Interviewer: The target is a DUF5069 domain-containing protein from Planctomycetota: MPRRQLRERFEALARTWRNECRFSSSMTEIAMHPAYQQIIGMGRDAVEFLLQELDRQPDHWFWALCAITGEDPVPPEDKGDLAAMAKVWLHWGKEHHYV

The starting binder is a nanobody, numbered sequentially along its chain: QVQLVESGGGSVQAGGSLRLSCAASGNTLFVFIMGWFRQAPGKEREGVAALMVPPGTTYYADSVKGRFTVSLDNAKNTVYLQMNSLKPEDTALYYCAAGHSMIPRNILDPSEYNYWGQGTQVTVSA

The two are predicted to dock like this:
Amino acid sequence: MPRRQLRERFEALARTWRNECRFSSSMTEIAMHPAYQQIIGMGRDAVEFLLQELDRQPDHWFWALCAITGEDPVPPEDKGDLAAMAKVWLHWGKEHHYV
Amino acid sequence: QVQLVESGGGSVQAGGSLRLSCAASGNTLFVFIMGWFRQAPGKEREGVAALMVPPGTTYYADSVKGRFTVSLDNAKNTVYLQMNSLKPEDTALYYCAAGHSMIPRNILDPSEYNYWGQGTQVTVSA
């Protein structure tokens, strides 16, 4: 799939997810949403897009990144701080050549 | 900060049943594992049952498989431990725990967990 079509698919899925989960207080509802699961199903093709979204606006993308990459680079003291968690993942993305 | 409050402990005779509850409050969106642990006098704290919050996969110590069931009510942010066919060796102080790990090495290991309740006593008499 061409990069432009991958980006368009990601953006459509992310928009659907945001519209349907913006008031959710449950991580299960957030992460198990069909659009969120389809982003995970894009695999490593979605990693750059997820990192770009974290840079633009920190959000609950950390489960997706962990599910795709098999990594959890955020130290315990930063868990629960969206801005700190986004910073850690952006640094990880630079080290792994996604950004 | 996450606060955990256990309830449902008590005394029962062997073969009986109890249901423990653990109400979670605070910043729970970054809690990815929840578990039940127990400690009997003179013994180390041990994992009993746990679950991954998404997707809800459950894990059990061998000593309780088939007798205990852990579950989550997302609407109430409450984790339950249904304990059936209780034995005297199940007597212990039972703790609820919550953790931030999305890929735990051993979900029944206490070191995986960041927040703990104060415990609820379960006593099983012969």

Designer: Every structure and outcome here is a model's prediction, and none is a measurement.

Interviewer: The first round mutates the binder with L29I in CDR1 and I103Y in CDR3. Is the prediction stronger binding, weaker binding or no change?

Designer: Weaker binding, so the starting design remains the parent. L29 rests against target S26, M27 and H60, and I103 against C66 and the G70 to D72 loop. The variant has no reliable placement on the target, and either mutation could be responsible.

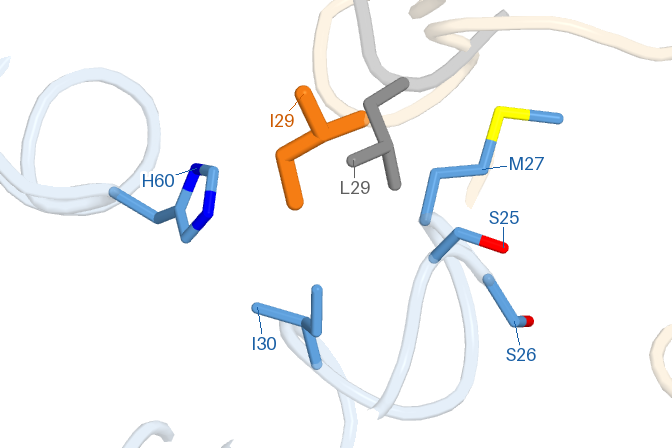
L29I beside target S26, M27 and H60, with the old side chain gray, the new one orange and target residues blue. Each close-up shows one of several predicted models, with close polar atoms joined by dashes; a bond that most other predictions lack is treated as absent in the text.

Interviewer: Does F32Y, in CDR1, improve predicted binding, or is it a liability?

Designer: It improves predicted binding greatly, and becomes the parent. Both rings lie against M27 and W63, in the target's helices. Tyrosine keeps the aromatic surface that suits those residues and adds a hydroxyl, but the unchanged contacts don't explain the gain.

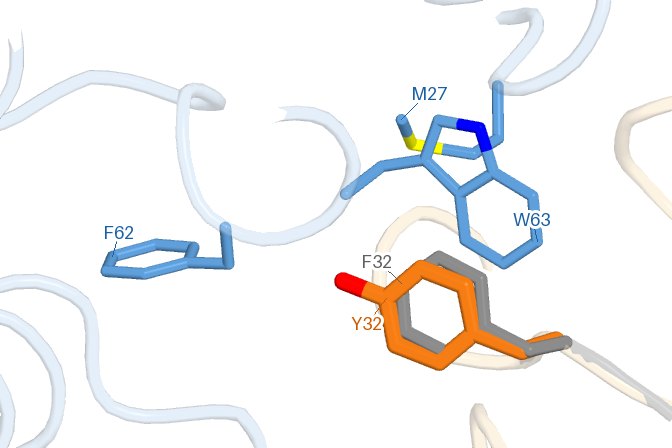
F32Y with target M27, F62 and W63.

Interviewer: Is M102P, in CDR3, a favourable change?

Designer: No, it is predicted to be strongly unfavourable. Methionine reaches target F62, W63, C66 and D72. Proline keeps only C66 and D72, and the binder's I103 also loses C66. Giving up the aromatic patch probably costs hydrophobic burial.

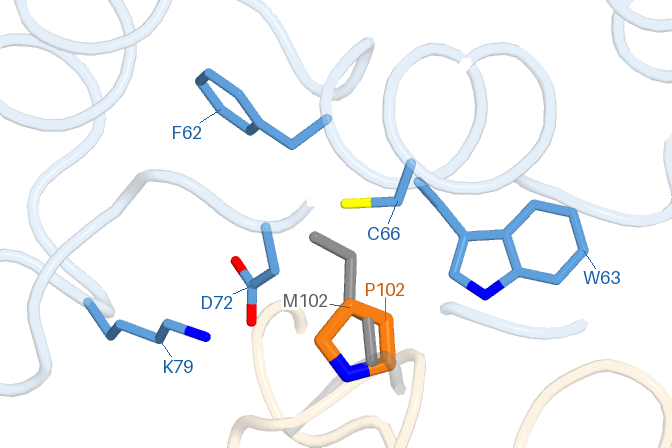
M102P with target F62, W63, C66 and D72.

Interviewer: True or false: L29V with I103Q would outperform the parent.

Designer: False, it is expected to underperform badly. In this parent, L29 touches target S25, S26, M27, I30 and H60, and the shorter valine loses S26 and I30. Q103 hydrogen-bonds to the backbone of target C66 and G70 but gives up E71 and D72, while the binder's M102 also loses D72. The new bonds apparently don't compensate, though I can't divide the blame.

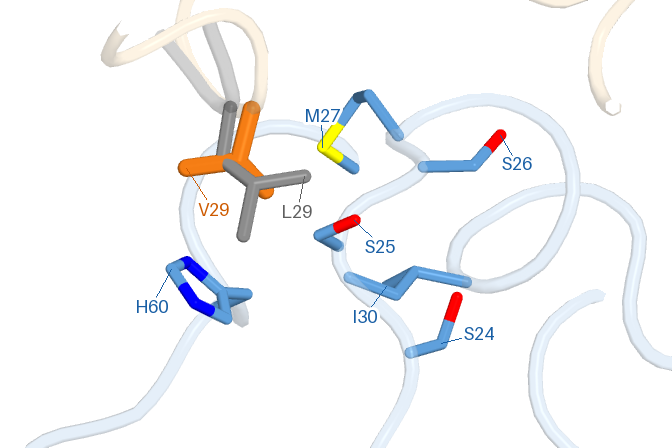
L29V with target S25, S26, M27, I30 and H60.

Interviewer: Would you expect V53Y in CDR2, together with M102V and I103W, to destabilise the complex?

Designer: Yes, it is predicted to be heavily destabilised, with no dependable binding geometry. The parent's V53 backbone hydrogen-bonds to target T28, while M102 and I103 cover the area around C66 and D72. Large new rings might crowd the interface, or valine might underfill it at 102.

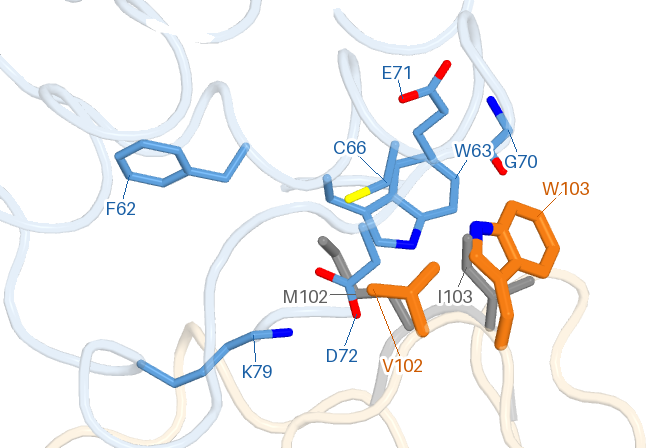
M102V and I103W with target F62, W63, C66, E71 and D72.

Interviewer: Does T28I, in the binder's CDR1, give tighter predicted binding?

Designer: No, predicted binding is essentially unchanged, and the parent stays. The threonine has no consistent target contact here, and isoleucine only grazes target S25. Extra hydrophobic surface probably earns little at the rim, where it goes mostly unburied.

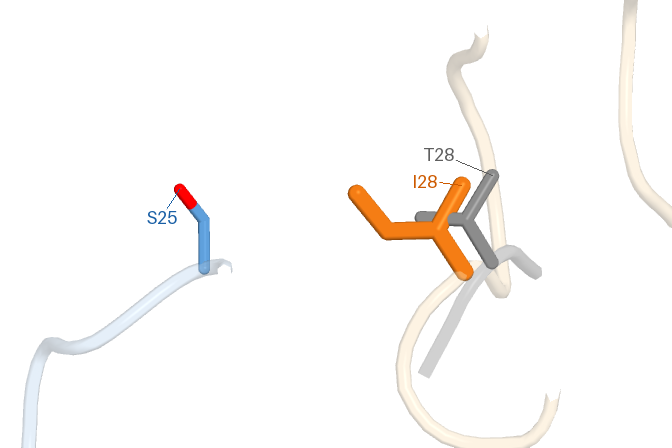
Binder T28I beside target S25.

Interviewer: Next come L29F, P54T and S101R, spread over the CDRs. Stronger, weaker or no change?

Designer: Much weaker in the prediction, and the model cannot place the variant with confidence. L29 sits against the target's S25 to M27 stretch, P54 against M27, A31 and W63, and S101 just brushes D72. Arginine might seem a good partner for that aspartate, but any benefit is hidden by the combined result.

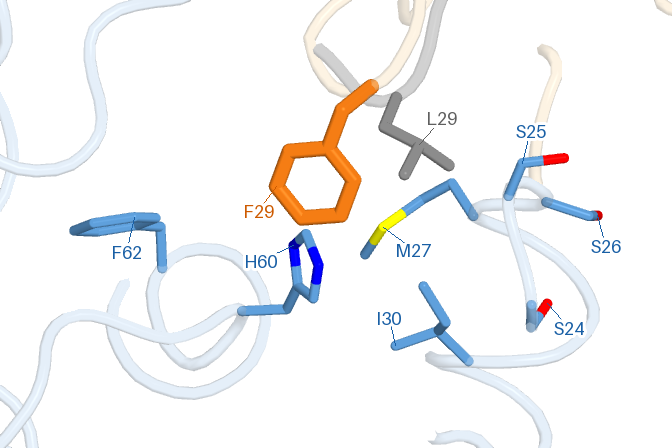
L29F with target S25, S26, M27, I30 and H60.

Interviewer: Is P54I with I103L an improvement or a liability?

Designer: A clear predicted improvement, and both mutations pass into the parent. I54 meets the same target M27, A31 and W63 as proline, and may fill that hydrophobic patch better. L103 keeps C66 and E71 but drops D72. The contacts don't reveal which mutation helps.

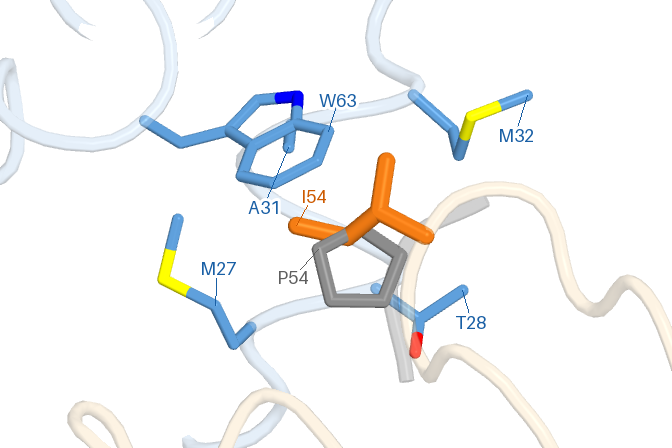
P54I with target M27, A31 and W63.

Interviewer: Is it favourable to combine V31P, I54V and L103I?

Designer: No, the prediction is very unfavourable, without a trustworthy bound structure. The binder's V31 only skims target M27, but proline there could distort CDR1. Valine shortens the side chain facing M27, A31 and W63, and position 103, beside C66 and E71, reverts to isoleucine. Their effects can't be separated.

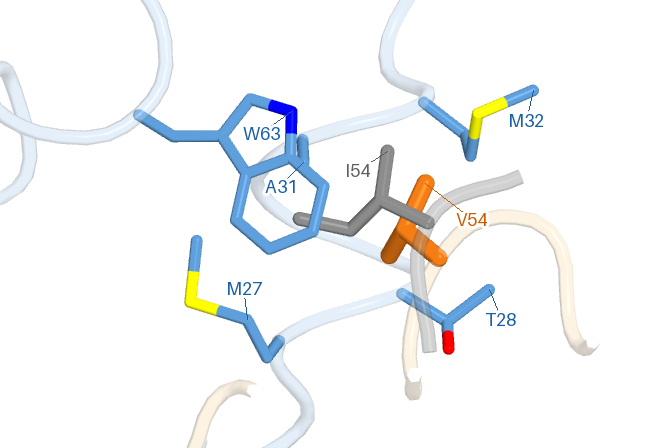
I54V with target M27, A31 and W63.

Interviewer: True or false: M52R in CDR2, paired with M102P, would beat the parent.

Designer: False, it is predicted to fall short. M52 lies against target W63, which arginine hardly reaches. P102 loses F62, although this time it holds W63 alongside C66 and D72, and the binder's L103 gains G70. Thinner coverage of the aromatic patch is a plausible cause.

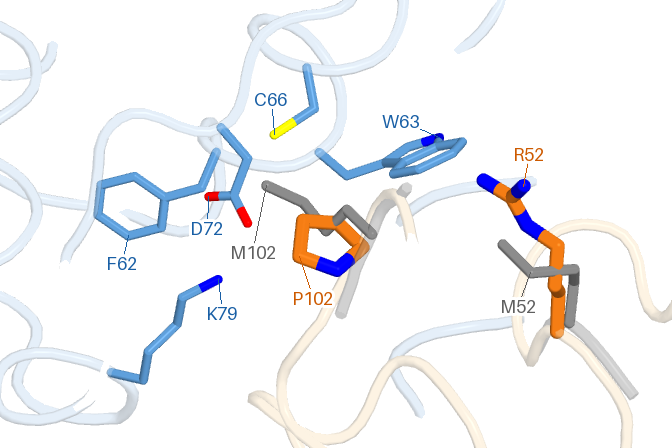
M102P and M52R with target F62, W63, C66 and D72.

Interviewer: Would N27W and L29I, both in CDR1, destabilise the complex?

Designer: Yes, severely, according to the model. The binder's N27 hydrogen-bonds to the backbone of target G80, whereas tryptophan merely leans on that residue. I29 keeps most of leucine's partners but loses S26. Either loss could matter, and L29I has now appeared in two different pairs that fare worse than their parents.

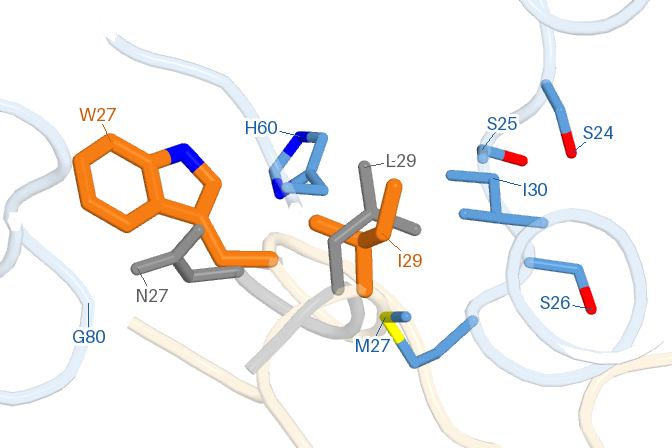
L29I and N27W with target S25, S26, M27, H60 and G80.

Interviewer: Does a variant with M52R, H100L and M102P bind more tightly than the parent?

Designer: Yes, it is predicted to bind more tightly, and all three mutations carry forward. R52 again grazes target W63, and P102 again touches W63, C66 and D72. Elsewhere in the binder, V53 gains target M27, N27 loses its bond to G80, and L103 loses C66.

Without H100L, the other two mutations fare worse than this same parent, so H100L makes the difference in this combination. Histidine and leucine both contact target K79. Leucine may suit the hydrocarbon stem of that lysine better, though the contacts alone don't show it.

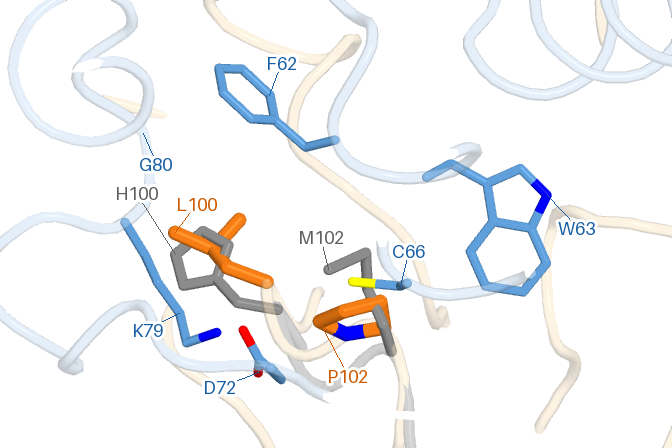
M102P and H100L with target W63, C66, D72 and K79.

Interviewer: Which bin does F30M, in CDR1, belong in: stronger, weaker or unchanged?

Designer: Far weaker, as modelled. F30 sits among target H60, G80, L82 and M85, and methionine loses H60. The binder's framework N77 also loses its bond to the backbone of target S25, while L103 gains G70. Hydrophobicity alone seems insufficient here, and the flat, rigid ring probably matters.

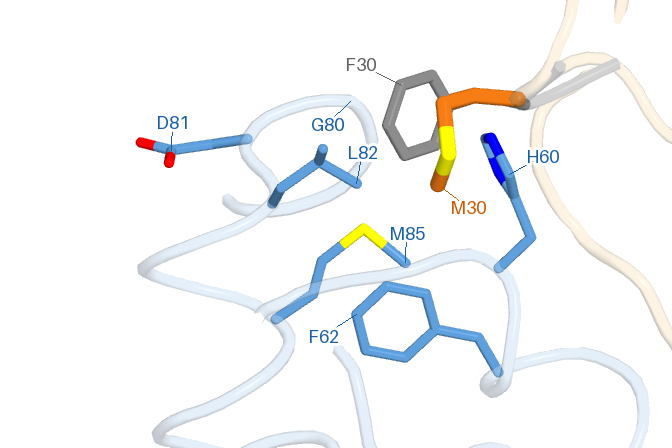
F30M with target H60, G80, L82 and M85.

Interviewer: Do F30I, S101P and L103D help, or are they a liability?

Designer: They are a serious predicted liability, leaving no convincing docked arrangement. Isoleucine removes the ring from the target's L82 and M85 pocket. Proline constrains CDR3 where serine lightly touches D72 and K79, and aspartate brings a negative charge near target E71. Any of these could hurt.

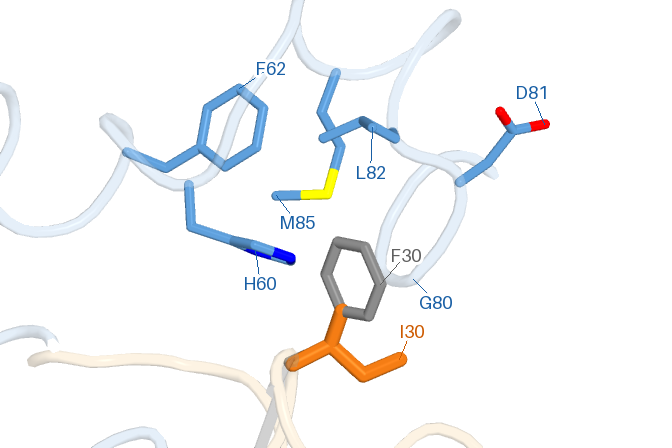
F30I, with the variant laid onto the earlier design's pose, beside target H60, G80, L82 and M85.

Interviewer: Is P102A favourable?

Designer: No, it is computed to be unfavourable. Alanine retains target W63 and C66 but loses D72, and the binder's L103 picks up G70. Proline probably offers more surface, and it may also help hold this CDR3 in shape.

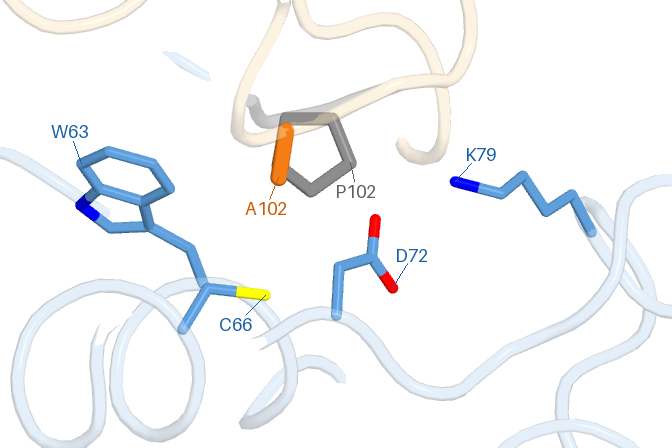
P102A with target W63, C66 and D72.

Interviewer: True or false: F30E with Y32V would outperform the parent.

Designer: False, it is predicted to do far worse, and its position on the target is uncertain. Both aromatic rings go at once. Glutamate puts a charge where F30 meets target L82 and M85, and valine offers much less surface than Y32 to M27 and W63. Both look costly, but neither is isolated.

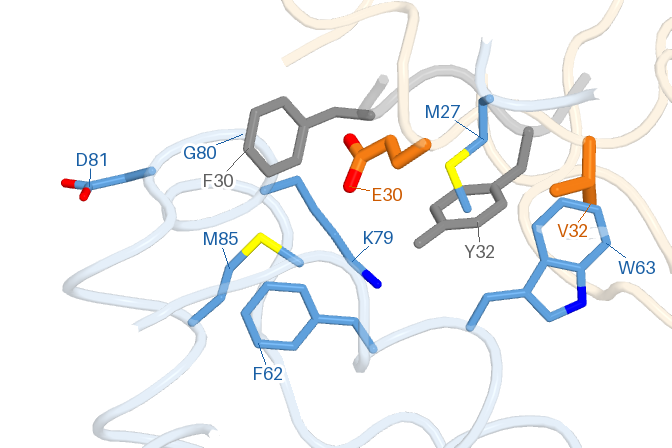
F30E and Y32V with target M27, F62, W63, G80 and M85.

Interviewer: Would F30H plus R52V destabilise the complex?

Designer: Yes, the model points to major destabilisation and settles on no reliable structure. Histidine keeps a ring at 30, but a smaller, more polar one, probably a poor match for target L82 and M85. R52 has only a glancing contact with target W63, though valine could still contribute to the drop.

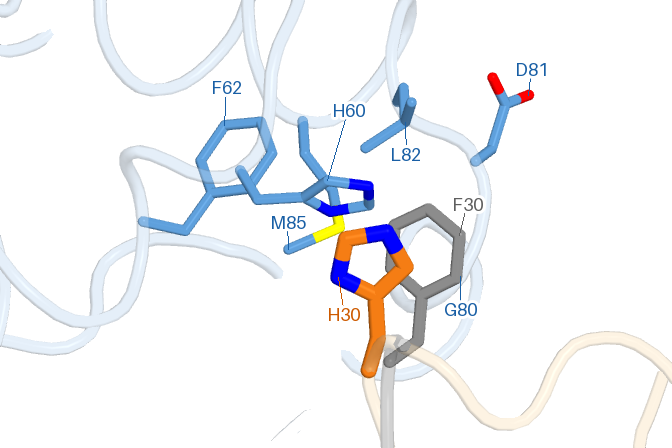
F30H with target H60, G80, L82 and M85.

Interviewer: Does F30Y bind more tightly than the parent?

Designer: No, predicted binding is much weaker. Tyrosine hydrogen-bonds to target H60 and touches M27 and F62, but leaves G80, L82 and M85. The binder's L29, V53 and N74 lose target S25, M27 and T28 respectively, although L103 gains G70. I infer that the pocket can't accommodate the hydroxyl, so the ring shifts and disturbs the wider interface. The same substitution that helps at 32 hurts here.

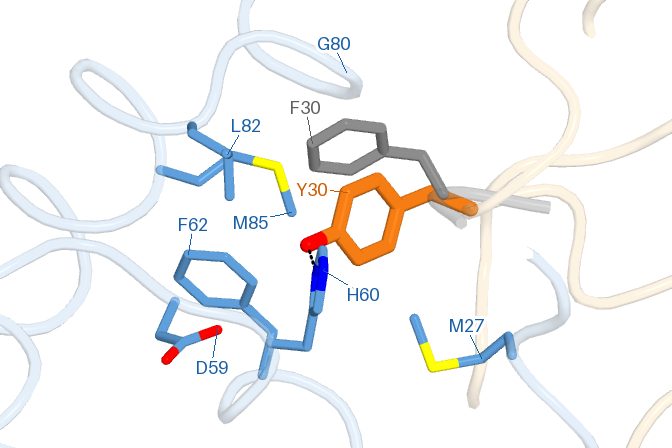
F30Y with target M27, H60, F62, L82 and M85.

Interviewer: And P102Y: stronger, weaker or no change?

Designer: Far weaker in the prediction, with no credible placement of the binder. Proline fits against target W63, C66 and D72. Tyrosine may be too bulky for that space, and it also removes proline's backbone constraint. The parent stays.

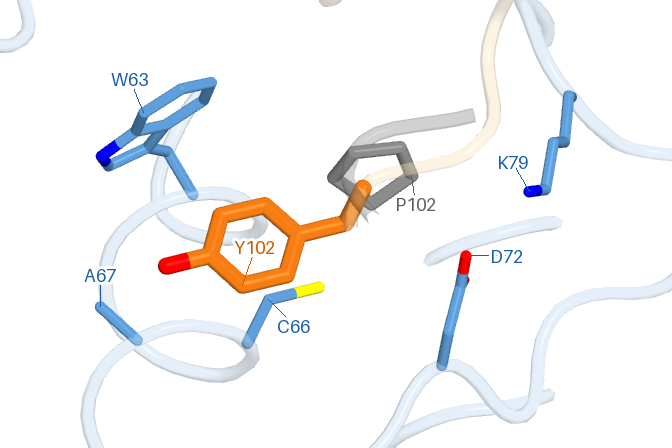
P102Y with target W63, C66 and D72.

Interviewer: Which design comes out best overall?

Designer: The one carrying F32Y, M52R, P54I, H100L, M102P and I103L. It is predicted to bind far better than the start, with a confidently modelled interface. Its sequence is: QVQLVESGGGSVQAGGSLRLSCAASGNTLFVYIMGWFRQAPGKEREGVAALRVIPGTTYYADSVKGRFTVSLDNAKNTVYLQMNSLKPEDTALYYCAAGLSPLPRNILDPSEYNYWGQGTQVTVSA

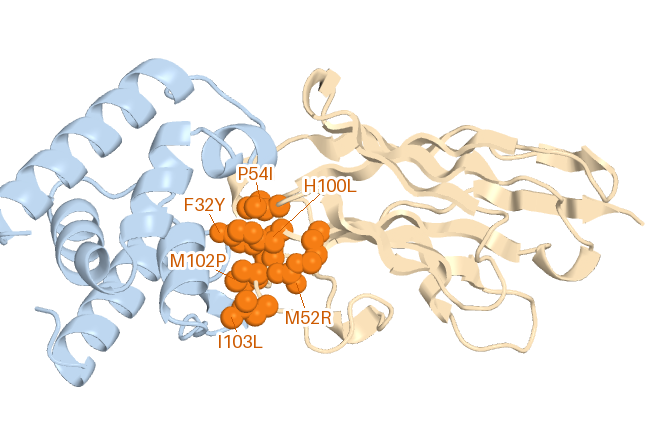
The whole final complex, with the target pale blue, the binder pale orange and side chains that differ from the start as orange spheres.

Interviewer: What does this target want from a binder?

Designer: The predictions favour a largely hydrophobic interface with closely matched shapes. In CDR1, they want phenylalanine at 30 against target H60, G80, L82 and M85, and tyrosine at 32 against M27 and W63. Leucine at 29 covers target S25 to M27 and H60. Every variant replacing it fares worse, though always alongside other mutations.

In CDR2, the best design has isoleucine at 54 against target M27, A31 and W63, flanked by V53 on M27 and P55 on M32. Hydrogen bonds supplement this packing: the binder's V53 backbone and framework N74 bond to target T28, and the binder's T28 and N77 bond to target S25.

In CDR3, the predictions favour leucine at 100 beside target K79. In that setting, proline at 102 beats alanine and tyrosine against W63, C66 and D72, although swapping methionine for proline hurts in an earlier parent. L103, beside target E71, and R52 arrive with other mutations, so their own value is unknown.

The predictions argue against replacing F30, even conservatively, against a bulky ring at 102, and against trading snug hydrophobic contact for a new hydrogen bond.